# An antibody Fv against a response regulator receiver protein

The starting design is an antibody Fv whose heavy chain sits over the target's N-terminal loop and a nearby helix end, while its light chain lies along a helix near the C-terminus. The target is a response regulator receiver protein from unclassified Candidatus Dadabacteria, possibly just one domain of it.

Target sequence: MAGTNQYPKIIVVLDDLFFSSKIKEAAKSLDLNLEFTKNTNGLIQKLKSEKPSLIIFDLNSKACNPLESIKEIKSLPDLNNIPILGYLSHIQTDLKDEAVKAGCDLVLPRSKFSKDLKEILTKYLTQKGQYST

Starting design: VH: DVQLQESGPSLVKPSQTLSLTCSVTGDSITNRRWSWIRKFPGNRLEYMGYVFNKDDTDYNPSLKSRISITRDTSKNQYYLDLNSVTTEDTATYYCANRLSEYWGQGTLVTVSA VL: DIVLTQSPATLSVTPGNSVSLSCRASQSVEVLLHWYQQKSHESPRLLIKYGETRASGIPSRFRGRGRGTRFRLSINSVETEDFGMYFCQQLLSSHSTFGGGTKLEIK

In silico complex, binder last:
Amino acid sequence: MAGTNQYPKIIVVLDDLFFSSKIKEAAKSLDLNLEFTKNTNGLIQKLKSEKPSLIIFDLNSKACNPLESIKEIKSLPDLNNIPILGYLSHIQTDLKDEAVKAGCDLVLPRSKFSKDLKEILTKYLTQKGQYST
Amino acid sequence: DVQLQESGPSLVKPSQTLSLTCSVTGDSITNRRWSWIRKFPGNRLEYMGYVFNKDDTDYNPSLKSRISITRDTSKNQYYLDLNSVTTEDTATYYCANRLSEYWGQGTLVTVSA
Amino acid sequence: DIVLTQSPATLSVTPGNSVSLSCRASQSVEVLLHWYQQKSHESPRLLIKYGETRASGIPSRFRGRGRGTRFRLSINSVETEDFGMYFCQQLLSSHSTFGGGTKLEIK
């Protein structure tokens, strides 16, 4: 993609097959360009070369090191303006606090993210993350 | 800025194939799903289908036996072919992206003997 | 098919007054509904995306609300250029459907 195209790109960092299928279905309904990854090695370089409009993290993914990745992205001036959305189990209030501290722009319970997926995506991309819980 | 322009015949005889072209400027045709929509006399709008690639194309079931929507990425164009037309296919035909955010100006096609 | 029923079919209004147009879906379309204006001899013009988001360049007197099966388009203080046809469109299914339209006309 040459960077002049207006088709939004979203990078999703997760390792859950059920959730990746839900996000794919929503993306098709919304005509969104998605890329999934469960390996965060080289994620920074990918973000620099293919700057997305949104990054979504499964904050419960142990394999993806989401908090460390969010901190690193937000520490880089050329990447720190990319919106980051995270989702987690709502009973993990400490993890939610850590994600906000790491720089996550929106943190949602997994149940709400799953329930309102299309609505969150439409409002977040068109209104710069105005969606709130 | 994305712009779409329909072209093709304004008159088609019954039983023939209606063939229209949409020329897209301001975006690569490979970046979006592209659709055809028609408006009948009496202001009824009908979504006809969309194309993206051979594995991601879908048609209105009422038209599925006689419609084909294809693209040519080298010309940045996509096409409507509607077979075996009748007078009931008389309508203004629009090209638009699948989300219907950008529309062509429309072209009236009359099906008449 | 998801059927969209628009009401009323015709709405007569004096400029300066406010109106509300209804679109009801036969099943939930979540927030995936757009509103369009179409004046005579013009292409449809996108007014509202995804139930409530105004498209670029659309005046703030146009407001959308709703989710699921019930949606409304409000026009505060109708202006003379607002007269014409209004359509809703659902985008949930892979091939979308349109409502039958509401004609907004001068009283």

All structures and binding outcomes here come from prediction, not experiment. Numbering is sequential along each chain, not by an antibody scheme.

Heavy R32 rests against target Y7, and heavy R33 and D56 form salt bridges with target D31 and K28, respectively. Light Y50 covers target L30 and T122, while light E30, E52 and R67 pair with target K118, K123 and E119. Each trial is compared with the baseline, the best design so far.

## CDR-H1 and the light chain's helix contacts

Trial 1 is heavy D27->Y, replacing a CDR-H1 aspartate that grazes target N5. Computed binding goes up, and the edit joins the baseline. The tyrosine brushes target N5, Q6 and Y7, while heavy R98 trades a backbone hydrogen bond with target S29 for contact with target D31. A broad, uncharged ring may suit this loop, though such light contacts explain little.

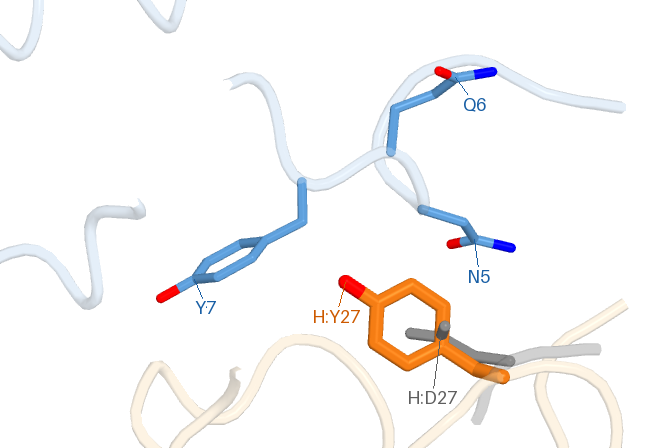
Heavy D27->Y beside target N5, Q6 and Y7, with the old side chain gray, the new one orange and target residues blue. In every panel, a dashed line is a polar contact in that particular model; a bond that most other predictions lack is treated as absent in the text.

Trial 2 combines light V31->N + Y50->F. The valine touches target E119, and the tyrosine lies against target L30, T122 and T126. The modelled interface improves, so both edits are carried forward. Light N31 keeps its contact and adds a hydrogen bond to target T122, while light F50 extends its reach to target L125. An amide plausibly suits the helix's polar groups and a plain ring its leucines, but neither edit can take the credit alone.

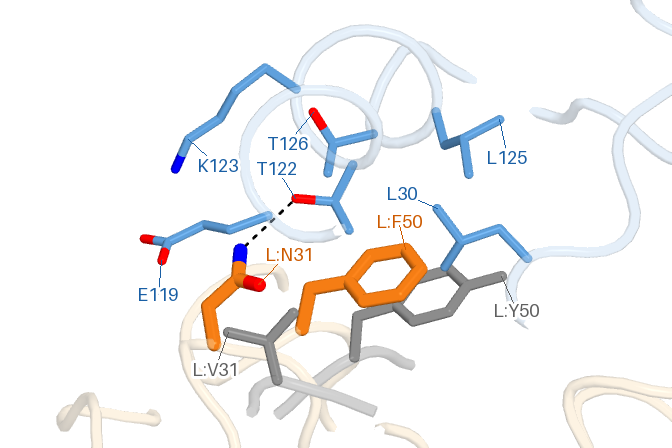
Light V31->N + Y50->F with target L30, E119, T122, L125 and T126.

## The heavy loops around target Y7 and D31

Trial 3 makes heavy N97->Y + E101->Y at CDR-H3 positions that have no consistent target contact. The pair is predicted to be strongly deleterious. The complex can no longer be placed reliably. The added bulk may distort the loop, but this trial cannot separate the edits.

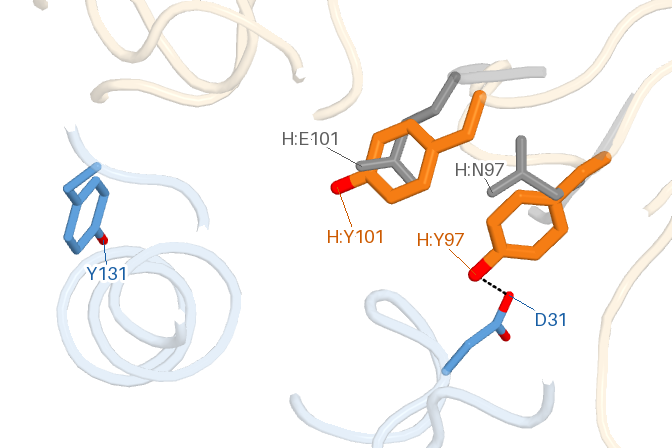
Heavy N97->Y + E101->Y with target D31 and Y131.

In trial 4, heavy R33->L replaces an arginine that touches target K28, forms a salt bridge and a backbone hydrogen bond with target D31, and hydrogen-bonds to the target L32 backbone. This design ranks lower. Leucine retains the contact and backbone bond with target D31 but loses the rest. A new salt bridge between heavy D56 and target K28 apparently cannot make up for the arginine's reach and charge.

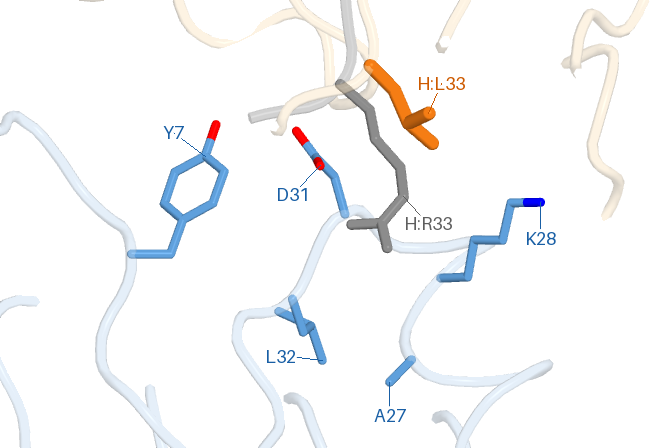
Heavy R33->L with target K28, D31 and L32.

Trial 5 takes heavy N97->Y alone, again replacing an asparagine with no lasting target contact. It scores far below the baseline. The tyrosine reaches target Y7, but the binder shifts and heavy R98 loses its hydrogen bond to the target K28 backbone. This edit is thus enough to cause a large predicted loss, probably because the ring does not fit the existing arrangement.

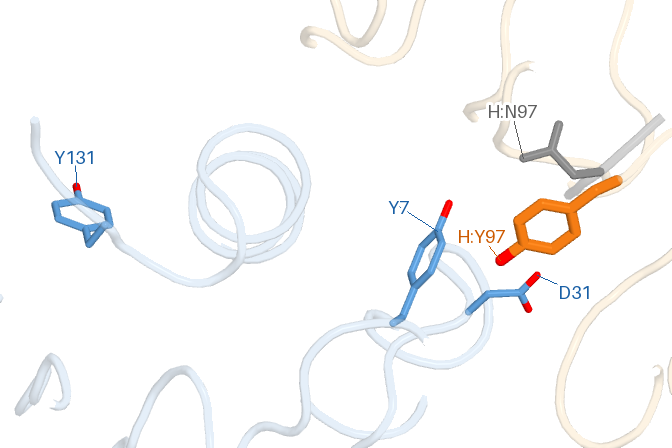
Heavy N97->Y with target Y7, D31 and Y131.

Trial 6, heavy Y27->F, removes the hydroxyl from a ring that now skims target T4, Q6 and Y7. The edit is predicted to be neutral, and the tyrosine stays. Phenylalanine settles against target Y131, suggesting that the hydroxyl is dispensable.

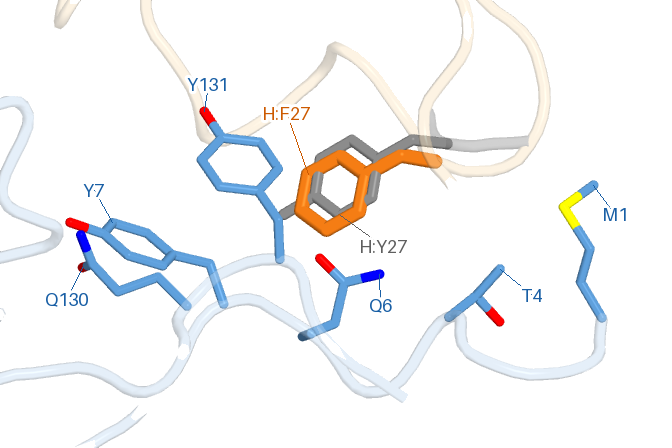
Heavy Y27->F with target T4, Q6, Y7 and Y131.

Trial 7 reverses a charge with heavy R98->E. The arginine touches target D31 and hydrogen-bonds to the target K28 backbone. Computed binding goes down sharply. The binder adopts a different pose, with the glutamate against target H90. In the original pose, a carboxylate could not donate that hydrogen bond and would likely be repelled by target D31.

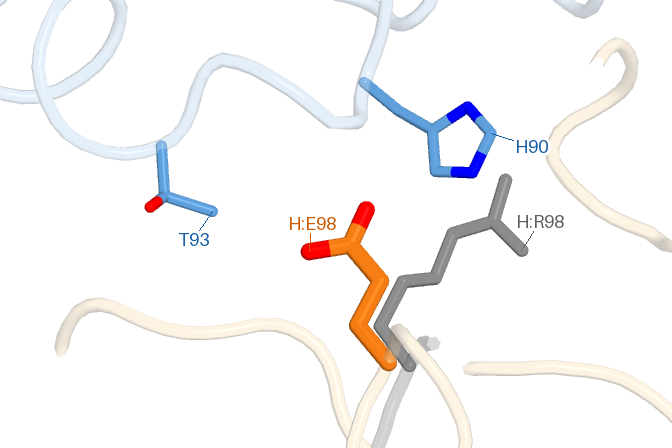
Heavy R98->E with target H90 and T93, the old binder laid onto the new pose.

## The patch around target L30

Trial 8 is light F50->V, at the ring spanning target L30, T122, L125 and T126. The modelled interface deteriorates. Valine only just reaches target T122, and light N31 loses its hydrogen bond to that residue. Hydrophobicity alone seems insufficient without the size to cover the patch.

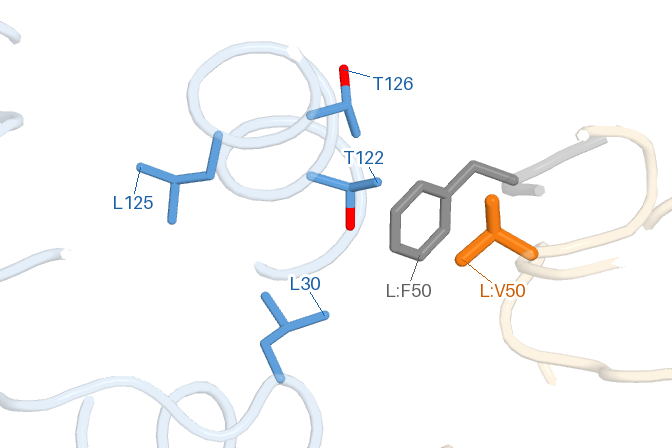
Light F50->V with target L30, T122, L125 and T126.

Trial 9 pairs heavy R33->F + L99->F. The arginine engages target K28, D31 and L32, and the leucine lies against target L30. The result ranks much lower, and no dependable binding arrangement emerges. Losing the arginine's polar bonds probably contributes, as trial 4 suggests, but the separate effect of heavy L99->F is unknown.

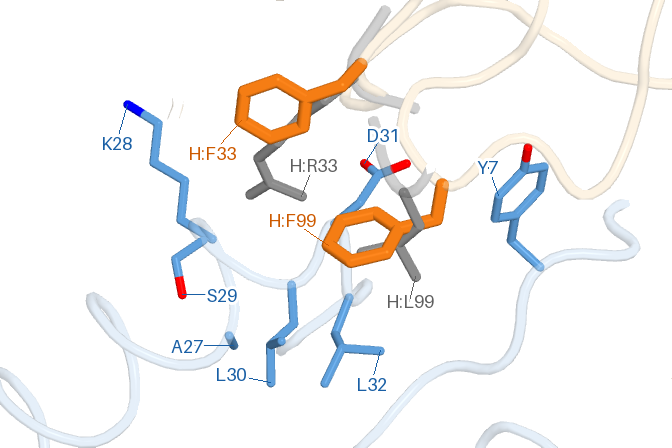
Heavy R33->F + L99->F with target K28, L30, D31 and L32.

## The heavy chain beside the target's termini

Trial 10, heavy Y102->F, alters a CDR-H3 tyrosine that makes no persistent contact. Computed binding is essentially unchanged, so the edit is not kept. The phenylalanine meets target Y131, but this contact with the C-terminal tail seems to add little.

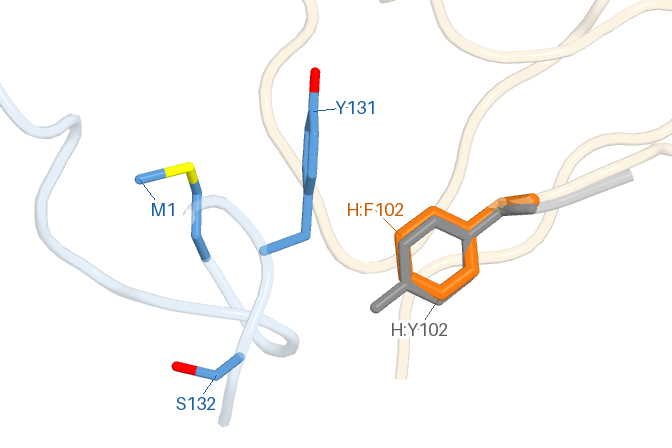
Heavy Y102->F with target M1, Y131 and S132.

In trial 11, heavy S28->T adds a methyl group to a CDR-H1 serine with no regular target partner. It scores level with the baseline and is left behind. Threonine finds no partner either, although heavy W34 now touches target Y131. The methyl probably has nothing on the target to lean against.

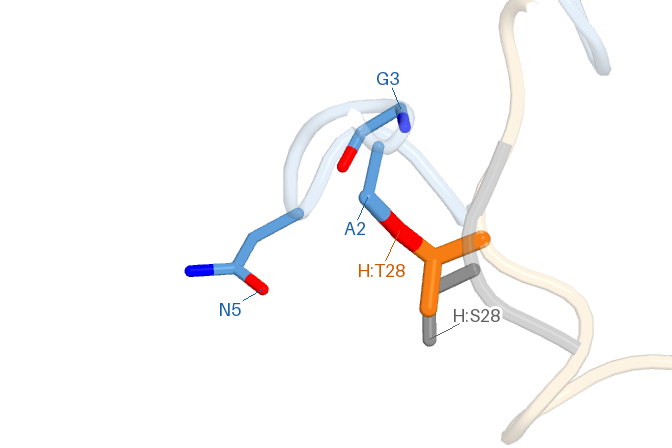
Heavy S28->T with target A2, G3 and N5.

Trial 12 returns to the unengaged tyrosine with heavy Y102->R. The ranking hardly moves, and the baseline stands. Arginine also makes no sustained contact. Since rings and a charged side chain fare alike, this position appears permissive.

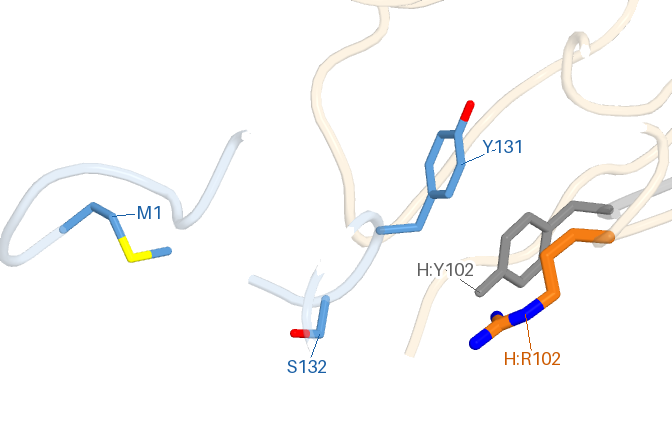
Heavy Y102->R with target M1, Y131 and S132.

## CDR-L1 and CDR-L3

Trial 13 makes light L32->Q, where the leucine rests against target K118. The edit is predicted to be highly deleterious, and the binder's placement becomes uncertain. Leucine may shield the lysine's hydrocarbon stem or support its own loop, roles a polar amide would fill poorly.

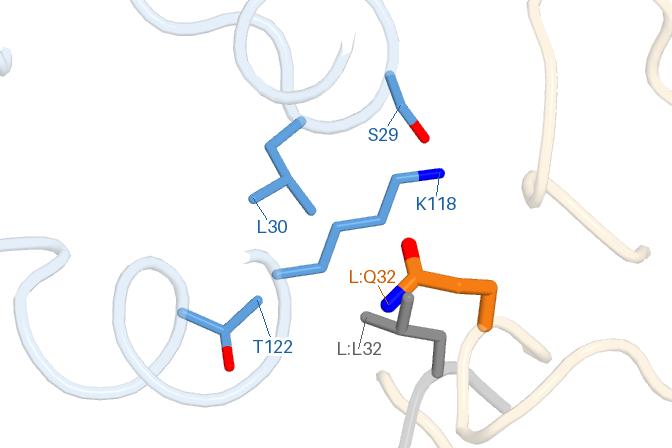
Light L32->Q with target S29, L30, K118 and T122.

Trial 14, light L91->N, replaces a CDR-L3 leucine in glancing contact with target S29. The predicted effect is neutral, and the leucine remains. Asparagine hydrogen-bonds to the target S29 backbone, and light L32 gains contact with target L30. The new bond may only repay the cost of taking the amide out of water.

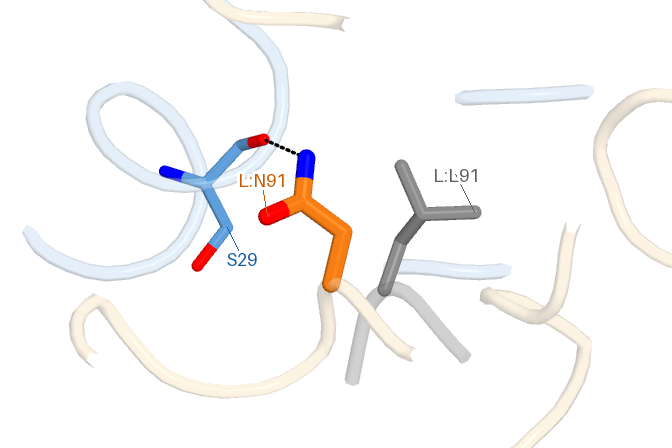
Light L91->N with target S29.

Trial 15 is light E30->Q. This glutamate paired with target K118 at the start, but in the baseline it sits close to the like-charged target E119. The edit is predicted to be beneficial and is kept. Glutamine lies against target E119 and hydrogen-bonds to its backbone, while heavy V2 and W34 gain contact with target Y131. The amide likely relieves repulsion while supplying a hydrogen-bond donor in a side chain of similar size.

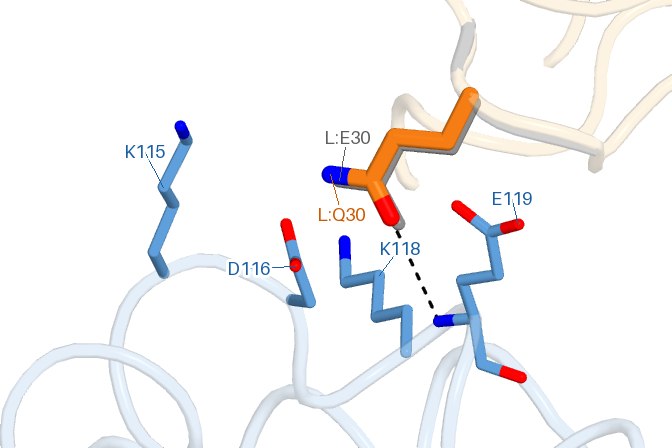
Light E30->Q with target K115, D116, K118 and E119.

## The assembled interface

The best design carries heavy D27->Y and light E30->Q + V31->N + Y50->F. It ranks far above the start, and its interface is predicted with confidence.

Final design: VH: DVQLQESGPSLVKPSQTLSLTCSVTGYSITNRRWSWIRKFPGNRLEYMGYVFNKDDTDYNPSLKSRISITRDTSKNQYYLDLNSVTTEDTATYYCANRLSEYWGQGTLVTVSA VL: DIVLTQSPATLSVTPGNSVSLSCRASQSVQNLLHWYQQKSHESPRLLIKFGETRASGIPSRFRGRGRGTRFRLSINSVETEDFGMYFCQQLLSSHSTFGGGTKLEIK

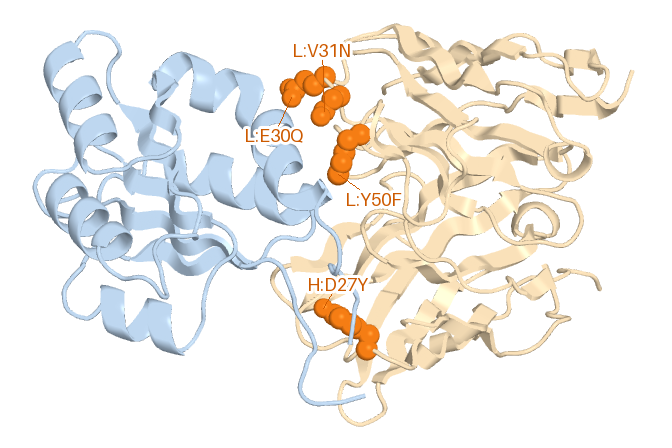
The final complex, with the target pale blue, the binder pale orange and side chains that differ from the start as orange spheres.

## What this target wants

Around target K28 and D31, the predictions favor arginines at heavy 33 and 98, which combine positive charge with hydrogen bonds to the target backbone. Near the target's termini they favor an aromatic ring at heavy 27. Target Y131 nestles among heavy V2, Y27, R32, W34, N97 and Y102 in the final model, although gaining a contact with it does not reliably raise computed binding.

Along the target's C-terminal helix, the favored arrangement is a phenylalanine at light 50 over target T122 and L125, a leucine at light 32 against target K118, and neutral amides at light 30 and 31 beside target E119. Light R67 supplies that glutamate's salt bridge.

The predictions argue against acids at heavy 98 and light 30, a hydrophobic replacement for heavy R33, a bulky ring at heavy 97, a small side chain at light 50 and a polar amide at light 32. Heavy 28, heavy 102 and light 91 tolerate the substitutions tried, with no predicted gain.